User: Here is a nanobody and its target, a putative transcriptional regulator from Pseudomonadota.

Target: MSKPSVPWCSVSATVDVISGKWKPTILYYLKDQPRRFNELRRLTPYITQRMLTLQLRALENDGIISRTVLGQVPPSVEYAITDRGLTLAPLLDQMGDWGEAYVRRSEEGAAREDATAPTSTAGSAAPRS

Starting design: EVQLVESGGGLVQAGESLRLSCAASGSISGIGAMGWYRQPPGKQREGVAAIYRLDYKVYAESVKGRFAISKANAKNTVYLQMNSLRPEDTAVYYCKVNEDLKRYWGQGTQVTVSS

This is the structural model for those sequences.
Amino acid sequence: MSKPSVPWCSVSATVDVISGKWKPTILYYLKDQPRRFNELRRLTPYITQRMLTLQLRALENDGIISRTVLGQVPPSVEYAITDRGLTLAPLLDQMGDWGEAYVRRSEEGAAREDATAPTSTAGSAAPRS
Amino acid sequence: EVQLVESGGGLVQAGESLRLSCAASGSISGIGAMGWYRQPPGKQREGVAAIYRLDYKVYAESVKGRFAISKANAKNTVYLQMNSLRPEDTAVYYCKVNEDLKRYWGQGTQVTVSS
């Protein structure tokens, strides 16, 4: 066979929607509130404008976010998670929970044995009550 | 920084109700999802309920129909109404709030349901 068939996987279908260098990050911001393009740029200064535009377009094409033109001169565009996209929010939260625990366990394995709480931002800054 | 204050826990008998509340204060301009987790004795922390924008609500299967999450936006407060409580609902309940990429946890409030 010159190209073997790959069985369809429902997990892979989800990954296809949210995978991309920056799609999870963009969705993490948009699941909380609508954002204008320039706001997203300020929140993600490490993403080039071209890459941000491409990631947003892919999410829009998949029906996960919507795009609304607010003004034409100067152009002003707002993005918001759709009803369909919002059903991903619990999944994104679980992914974040898993990732935070994973990083904390790795850091605690390197530094200490007292792993009773999430890492430093289990709350945030270190002076404790 | 966001600070969370939980209240409303306590000791109740099976079948009774409790209402938990969690008030967020501090730098709260970007608060999105709010929710409740619980840690039963000797077990891992598990999700109970969450509320997202547009009042999209999710519940763990074990609490559907018995628990209701709600929020008061003017007070930056999330509530968990817990009805028809069972001994297996005994746990420390934690409030969790998302602000952009940051995730904040409360200190927890004990709920004990006796048979």
């Amino acid at each position: 066979m010159s190209k073997p068939s790959v069985p369809w996987c429902s997990v892979s279908a989800t990954v296809d929607v949210i995978s991309g260098k920056w799609k999870p990050t963009i969705l993490y911001y948009l699941k909380d509130q609508p954002r204008r393009f320039n706001e997203l740029r300020r929140l993600t200064p490490y993403i080039t404008q071209r890459m941000l535009t491409l990631q947003l377009r892919a999410l829009e094409n998949d029906g996960i976010i919507s795009r609304t033109v607010l003004g034409q001169v100067p152009p002003s565009v707002e993005y918001a998670i759709t009803d369909r996209g919002l059903t991903l929010a619990p999944l994104l939260d679980q992914m974040g929970d898993w990732g935070e625990a994973y990083v904390r366990r790795s850091e605690e394995g390197a530094a200490r044995e007292d792993a009773t709480a999430p890492t430093s931002t289990a709350g945030s800054a270190a002076p404790r009550s | 920084e966001v600070q969370l204050v939980e209240s409303g826990g306590g000791l109740v008998q099976a079948g009774e109700s409790l209402r938990l509340s969690c008030a967020a204060s501090g730098s709260i301009s970007g608060i999105g999802a709010m929710g409740w987790y619980r840690q039963p004795p000797g077990k891992q922390r598990e999700g109970v309920a969450a509320i997202y924008r547009l009042d999209y609500k999710v519940y763990a299967e074990s609490v559907k129909g018995r628990f209701a999450i709600s929020k008061a936006n003017a007070k930056n407060t999330v509530y968990l109404q817990m009805n028809s409580l069972r001994p297996e609902d005994t746990a420390v309940y934690y409030c969790k709030v998302n602000e952009d990429l940051k995730r904040y946890w409360g200190q927890g409030t004990q709920v004990t349901v006796s048979s």

How does the binder sit?

Advisor: All structures and binding effects here are computational predictions, not measurements. Numbering runs sequentially along each chain, without an antibody scheme.

In CDR2, the binder's Y52, L54, Y56 and V58 cover a target helix bearing L86, T87, A89, P90 and D93, while its R53 lies against the target's K31, D32, P34 and L86. In CDR3, K96 and R103 form salt bridges with the target's D97, and R103 also reaches target E100. The binder's D100 pairs with target R35, and its L101 rests on target Y28 and Y29.

User: The first step is Y52I+K96N. Y52 sits on the target's A89 and P90 and hydrogen-bonds to its D93, while K96 pairs with its D97. Is predicted binding diminished?

Advisor: Yes, greatly. No reliable pose emerges. Isoleucine lacks the hydroxyl and asparagine the charge, so either may weaken the hold on the acidic helix.

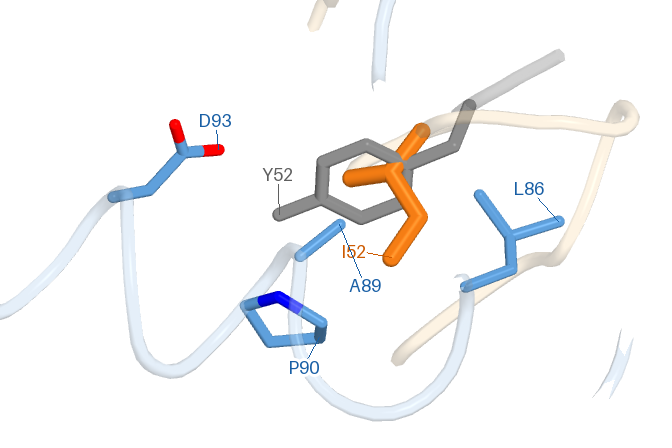
Y52I overlaid on the parent's pose near target A89, P90 and D93, with the old side chain gray, the new one orange and target residues blue. Here and below, any dashes link polar atoms that lie close in one sampled model; the description keeps to bonds found in a majority of the models.

User: Y56K+K57A comes next. Y56 covers the target's L86, T87 and P90, and K57 has no stable contact. Predicted gain, loss or wash?

Advisor: A loss, with the binder's placement uncertain. Lysine probably covers that largely nonpolar patch less well than a ring, though K57A could contribute.

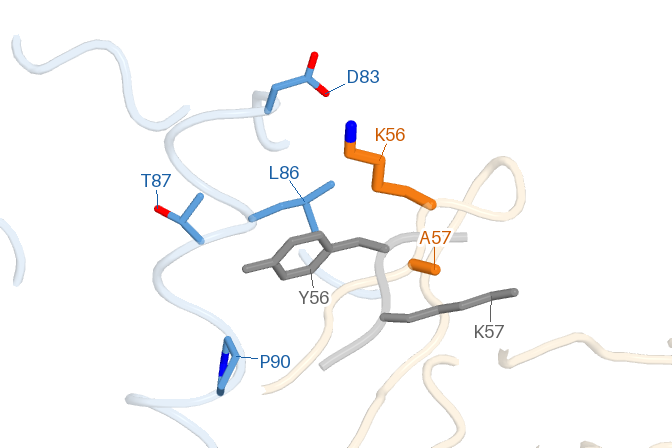
Y56K+K57A near target L86, T87 and P90.

User: In G32W+L101R, the binder's G32, in CDR1, grazes the target's D32, and L101 lies on target Y28 and Y29. Is this a predicted improvement over the parent?

Advisor: No, it is a setback, and the pose is unresolved. Tryptophan may crowd the space glycine leaves, or arginine may fit poorly beside the tyrosines.

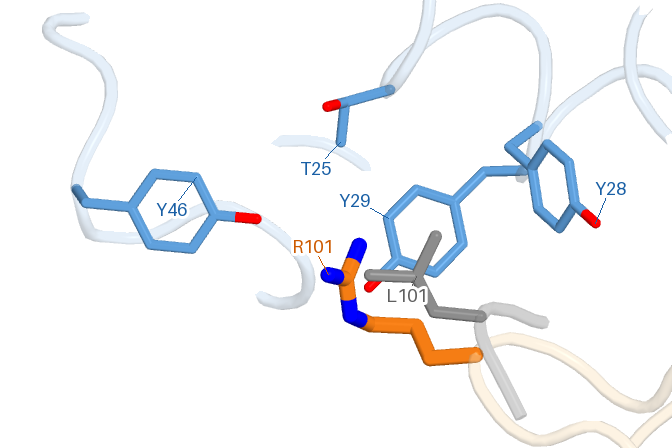
L101R overlaid on the parent's pose near target Y28 and Y29.

User: R53 touches the target's K31, D32, P34 and L86, while Y104 makes no lasting contact. Can R53P+Y104F be expected to benefit binding?

Advisor: No, it is predicted to be very detrimental, with no dependable pose. Proline removes a long side chain and the backbone NH, and may distort CDR2. The share of Y104F is unknown.

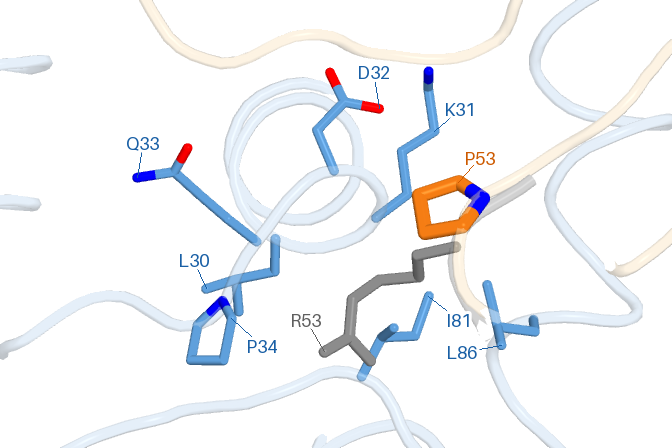
R53P near target K31, D32, P34 and L86.

User: I'm considering ordering R53Y+N98D. R53 has those same neighbors, and N98 hydrogen-bonds to the target's D93. Should it bind better or worse?

Advisor: Better, as modelled, so it becomes the parent. Y53 lies against the target's D32, Q33, P34 and I81, with a backbone-to-backbone hydrogen bond to its K31. D98 touches target Y28 and forms a salt bridge with K31, despite the like charges of target D32 and D93 nearby. The binder's K96 switches from target D97 to D93. The ring's fit and the new charge pair could each explain the gain.

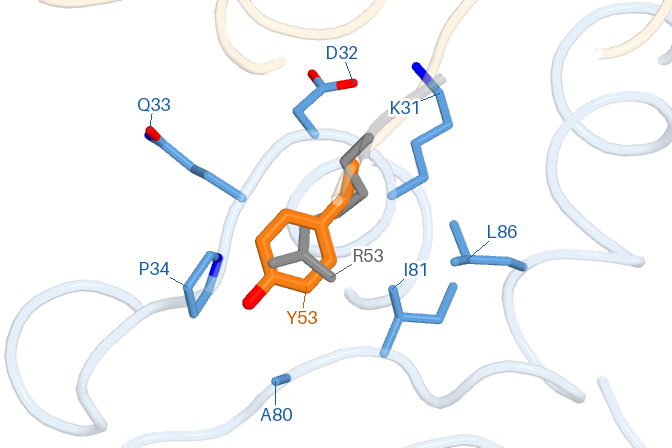
R53Y near target K31, Q33, P34 and I81.

User: Now Y56D+D100L. Y56 rests on the target's L86 and T87, and the binder's D100 touches target Y29 and pairs with R35. Does predicted binding fall?

Advisor: Yes, sharply, and no trustworthy pose remains. Putting charge against a leucine and removing a salt bridge are both plausible costs.

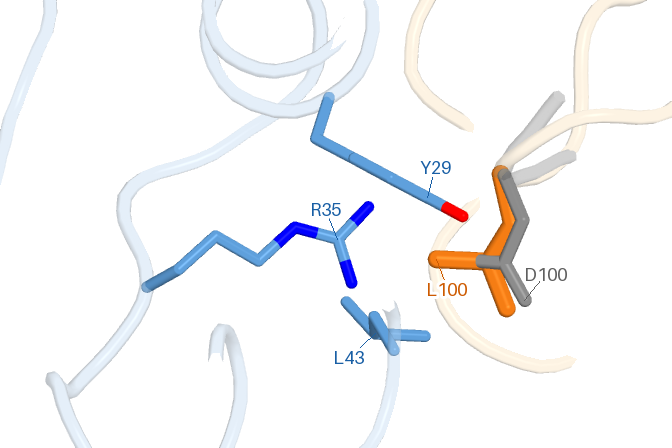
D100L overlaid on the parent's pose near target Y29, R35 and L43.

User: For L101P+R103K, L101 contacts the target's T25, Y28 and Y29. R103 hydrogen-bonds to target Y28 and the backbone of D93 and G96, and pairs with D97 and E100. Is the forecast a gain, loss or wash?

Advisor: A large loss, without a settled pose. Lysine keeps the charge but probably cannot reach as many partners as arginine's broad guanidinium group. Proline may also strain CDR3.

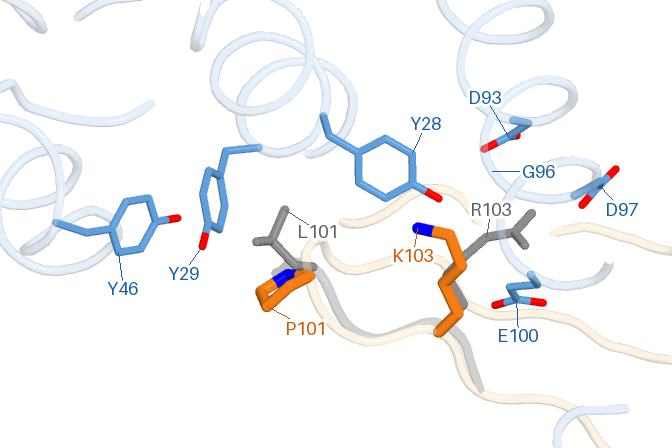
L101P+R103K overlaid on the parent's pose near target Y28, Y29, D97 and E100.

User: Y53H+R103K changes that arginine along with the ring lying on the target's D32, Q33, P34 and I81. Is it predicted to improve on the parent?

Advisor: No, it falls far behind, and its placement is unclear. Both variants with R103K fare badly, which casts suspicion on that swap, but histidine's smaller ring may hurt too.

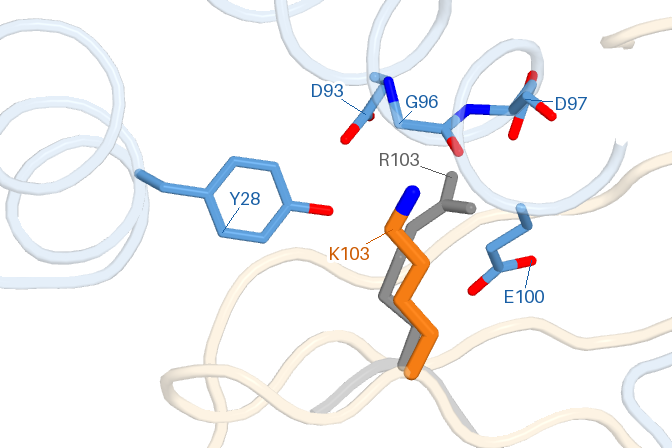
R103K overlaid on the parent's pose near target Y28, D93, G96, D97 and E100.

User: G32R+Y53G replaces the glycine skimming the target's D32 and the tyrosine over its P34 and I81. Is that beneficial in the prediction?

Advisor: No, it is strongly detrimental. G53 keeps the backbone bond to the target's K31 but loses the ring's packing, and the binder's R32 ends up near target R35. Lost surface and charge repulsion may both count.

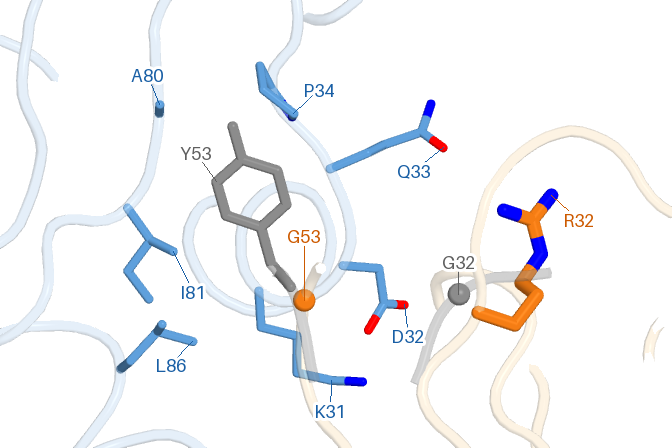
G32R+Y53G near target K31, D32, P34 and I81.

User: What about ordering L101I alone, at the leucine touching the target's T25, Y28 and Y29? Is predicted binding better or worse?

Advisor: Neither, it is about the same, and the parent stays. Isoleucine keeps both tyrosines but no longer reaches T25, suggesting that leucine's exact shape matters little.

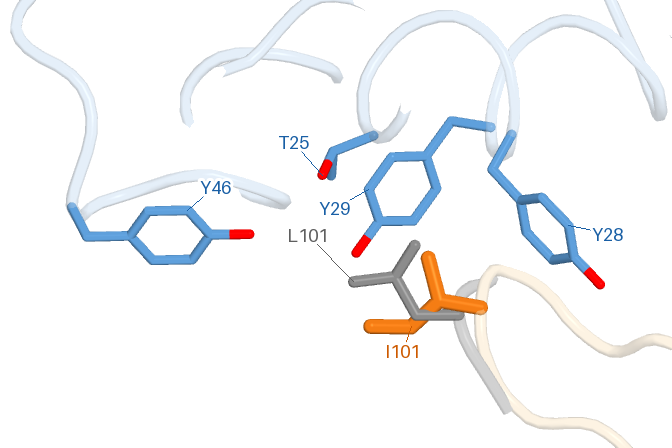
L101I near target T25, Y28 and Y29.

User: Y56T+D98R alters the ring on the target's L86 and T87 and the aspartate paired with its K31. Is binding expected to weaken?

Advisor: Yes, by a lot, and no firm pose is found. Arginine would face K31 with a like charge, and threonine offers less covering surface than tyrosine. Either could be responsible.

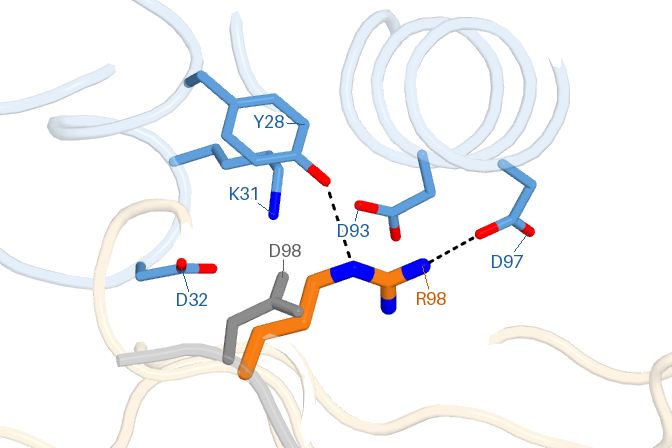
D98R near target Y28, K31, D32 and D93.

User: A quick check on L54R+V58F: L54 has no steady contact in this parent, and V58 touches the target's P90. Predicted gain, loss or wash?

Advisor: A gain, and both swaps carry forward. R54 forms a salt bridge with the target's D83 and hydrogen-bonds to the backbone of its I81. F58 stays on P90, and the binder's Y53 trades target D32 for A80. Arginine seems to recruit an unused acid, while a ring may cover proline better than valine does.

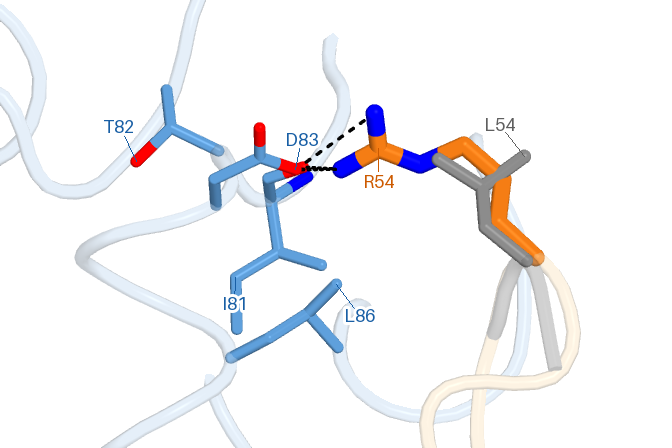
L54R near target I81, D83 and L86.

User: R54L+D98N restores two starting residues where the parent pairs with the target's D83 and K31. Is it a predicted improvement?

Advisor: No, it is a big step backward. L54 only brushes the target's D83 and L86, and N98 returns to its D93. The binder's Y53 also loses target I81 and the backbone bond to K31. The two salt bridges may help seat CDR2, though their separate worth is unknown.

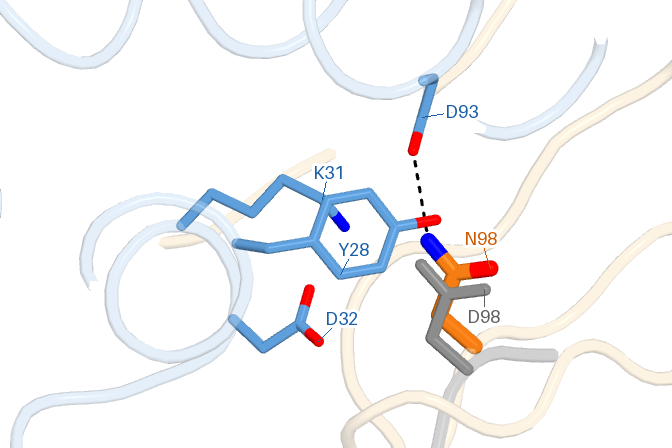
D98N near target Y28, K31, D32 and D93.

User: R54W+R103W replaces the arginines paired with the target's D83 and with its D97 and E100. Should that benefit binding?

Advisor: No, the predicted harm is large, and the model offers no convincing pose. Tryptophan is bulky and neutral, so it probably cannot serve these acidic sites.

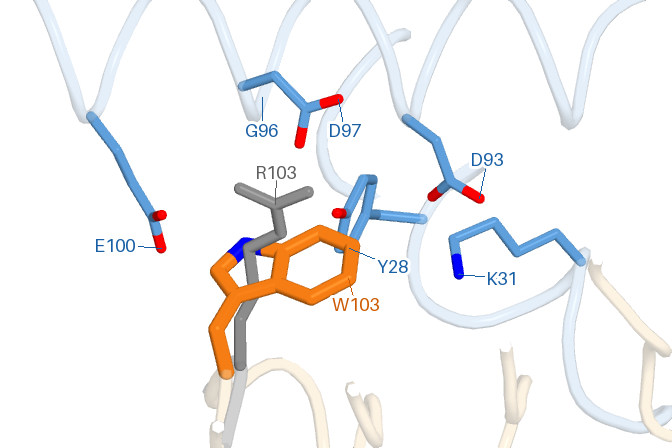
R103W overlaid on the parent's pose near target Y28, D97 and E100.

User: Suppose I order L101G, changing the leucine on the target's T25, Y28 and Y29. Does it bind better or worse in the model?

Advisor: Better, and it becomes the parent. G101 hardly touches the tyrosines. The binder's D100 leaves target Y29 for L43, though it also nears the like-charged E39, and binder A33 gains contact with target D32. Glycine may let CDR3 settle more comfortably, which would fit isoleucine changing little, but the contacts alone do not explain the gain.

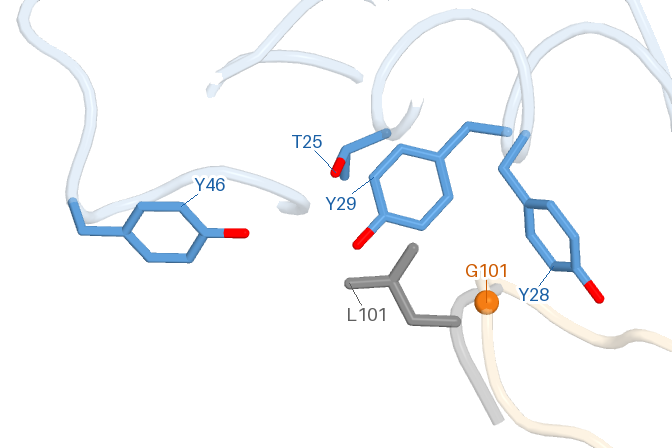
L101G near target T25, Y28 and Y29.

User: In A33Y+Y53W, A33 touches the target's D32, and Y53 lies on its Q33, P34, A80 and I81. Is predicted binding diminished?

Advisor: Yes, it drops. Y33 reaches the target's D32 and D93, and W53 keeps the tyrosine's contacts while adding D32. However, the binder's K96 loses its salt bridge to D93. The added bulk may disturb that pairing.

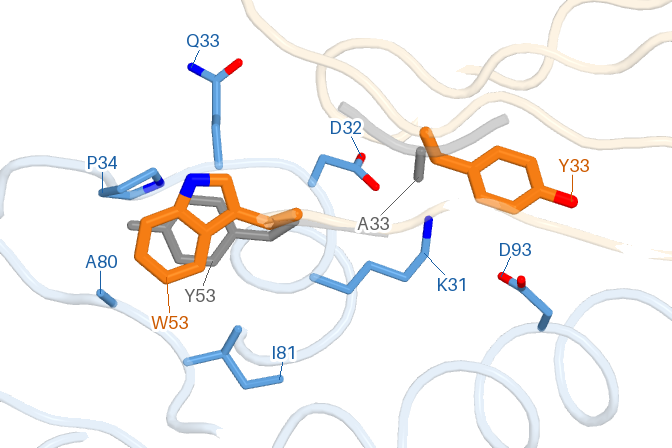
A33Y+Y53W near target D32, P34, I81 and D93.

User: Which design comes out best overall?

Advisor: The one carrying R53Y+L54R+V58F+N98D+L101G. It has a confidently modelled interface and is predicted to bind far better than the start.

Final design: EVQLVESGGGLVQAGESLRLSCAASGSISGIGAMGWYRQPPGKQREGVAAIYYRDYKFYAESVKGRFAISKANAKNTVYLQMNSLRPEDTAVYYCKVDEDGKRYWGQGTQVTVSS

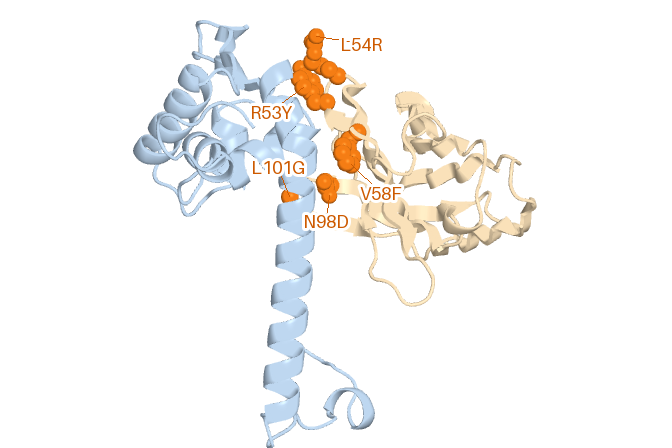
The whole final complex, with the target pale blue, the binder pale orange and side chains that differ from the start as orange spheres.

User: What does this target want from a binder?

Advisor: The predictions favor aromatic rings in CDR2: Y52 and F58 around the target's P90, Y56 on its L86 and T87, and Y53 over its P34, A80 and I81. They also favor matched charges, with the binder's R54 facing D83, K96 facing D93, D98 facing K31, D100 facing R35, and R103 facing D97 and E100. At binder position 101, glycine is preferred to leucine, the only gain traced to a single swap.

The remaining evidence comes from paired swaps, so it is less specific. It argues against removing or reversing those charges, replacing R103 even with lysine, shrinking or dropping the CDR2 rings, putting proline at binder positions 53 or 101, and adding bulk at binder positions 32 or 33.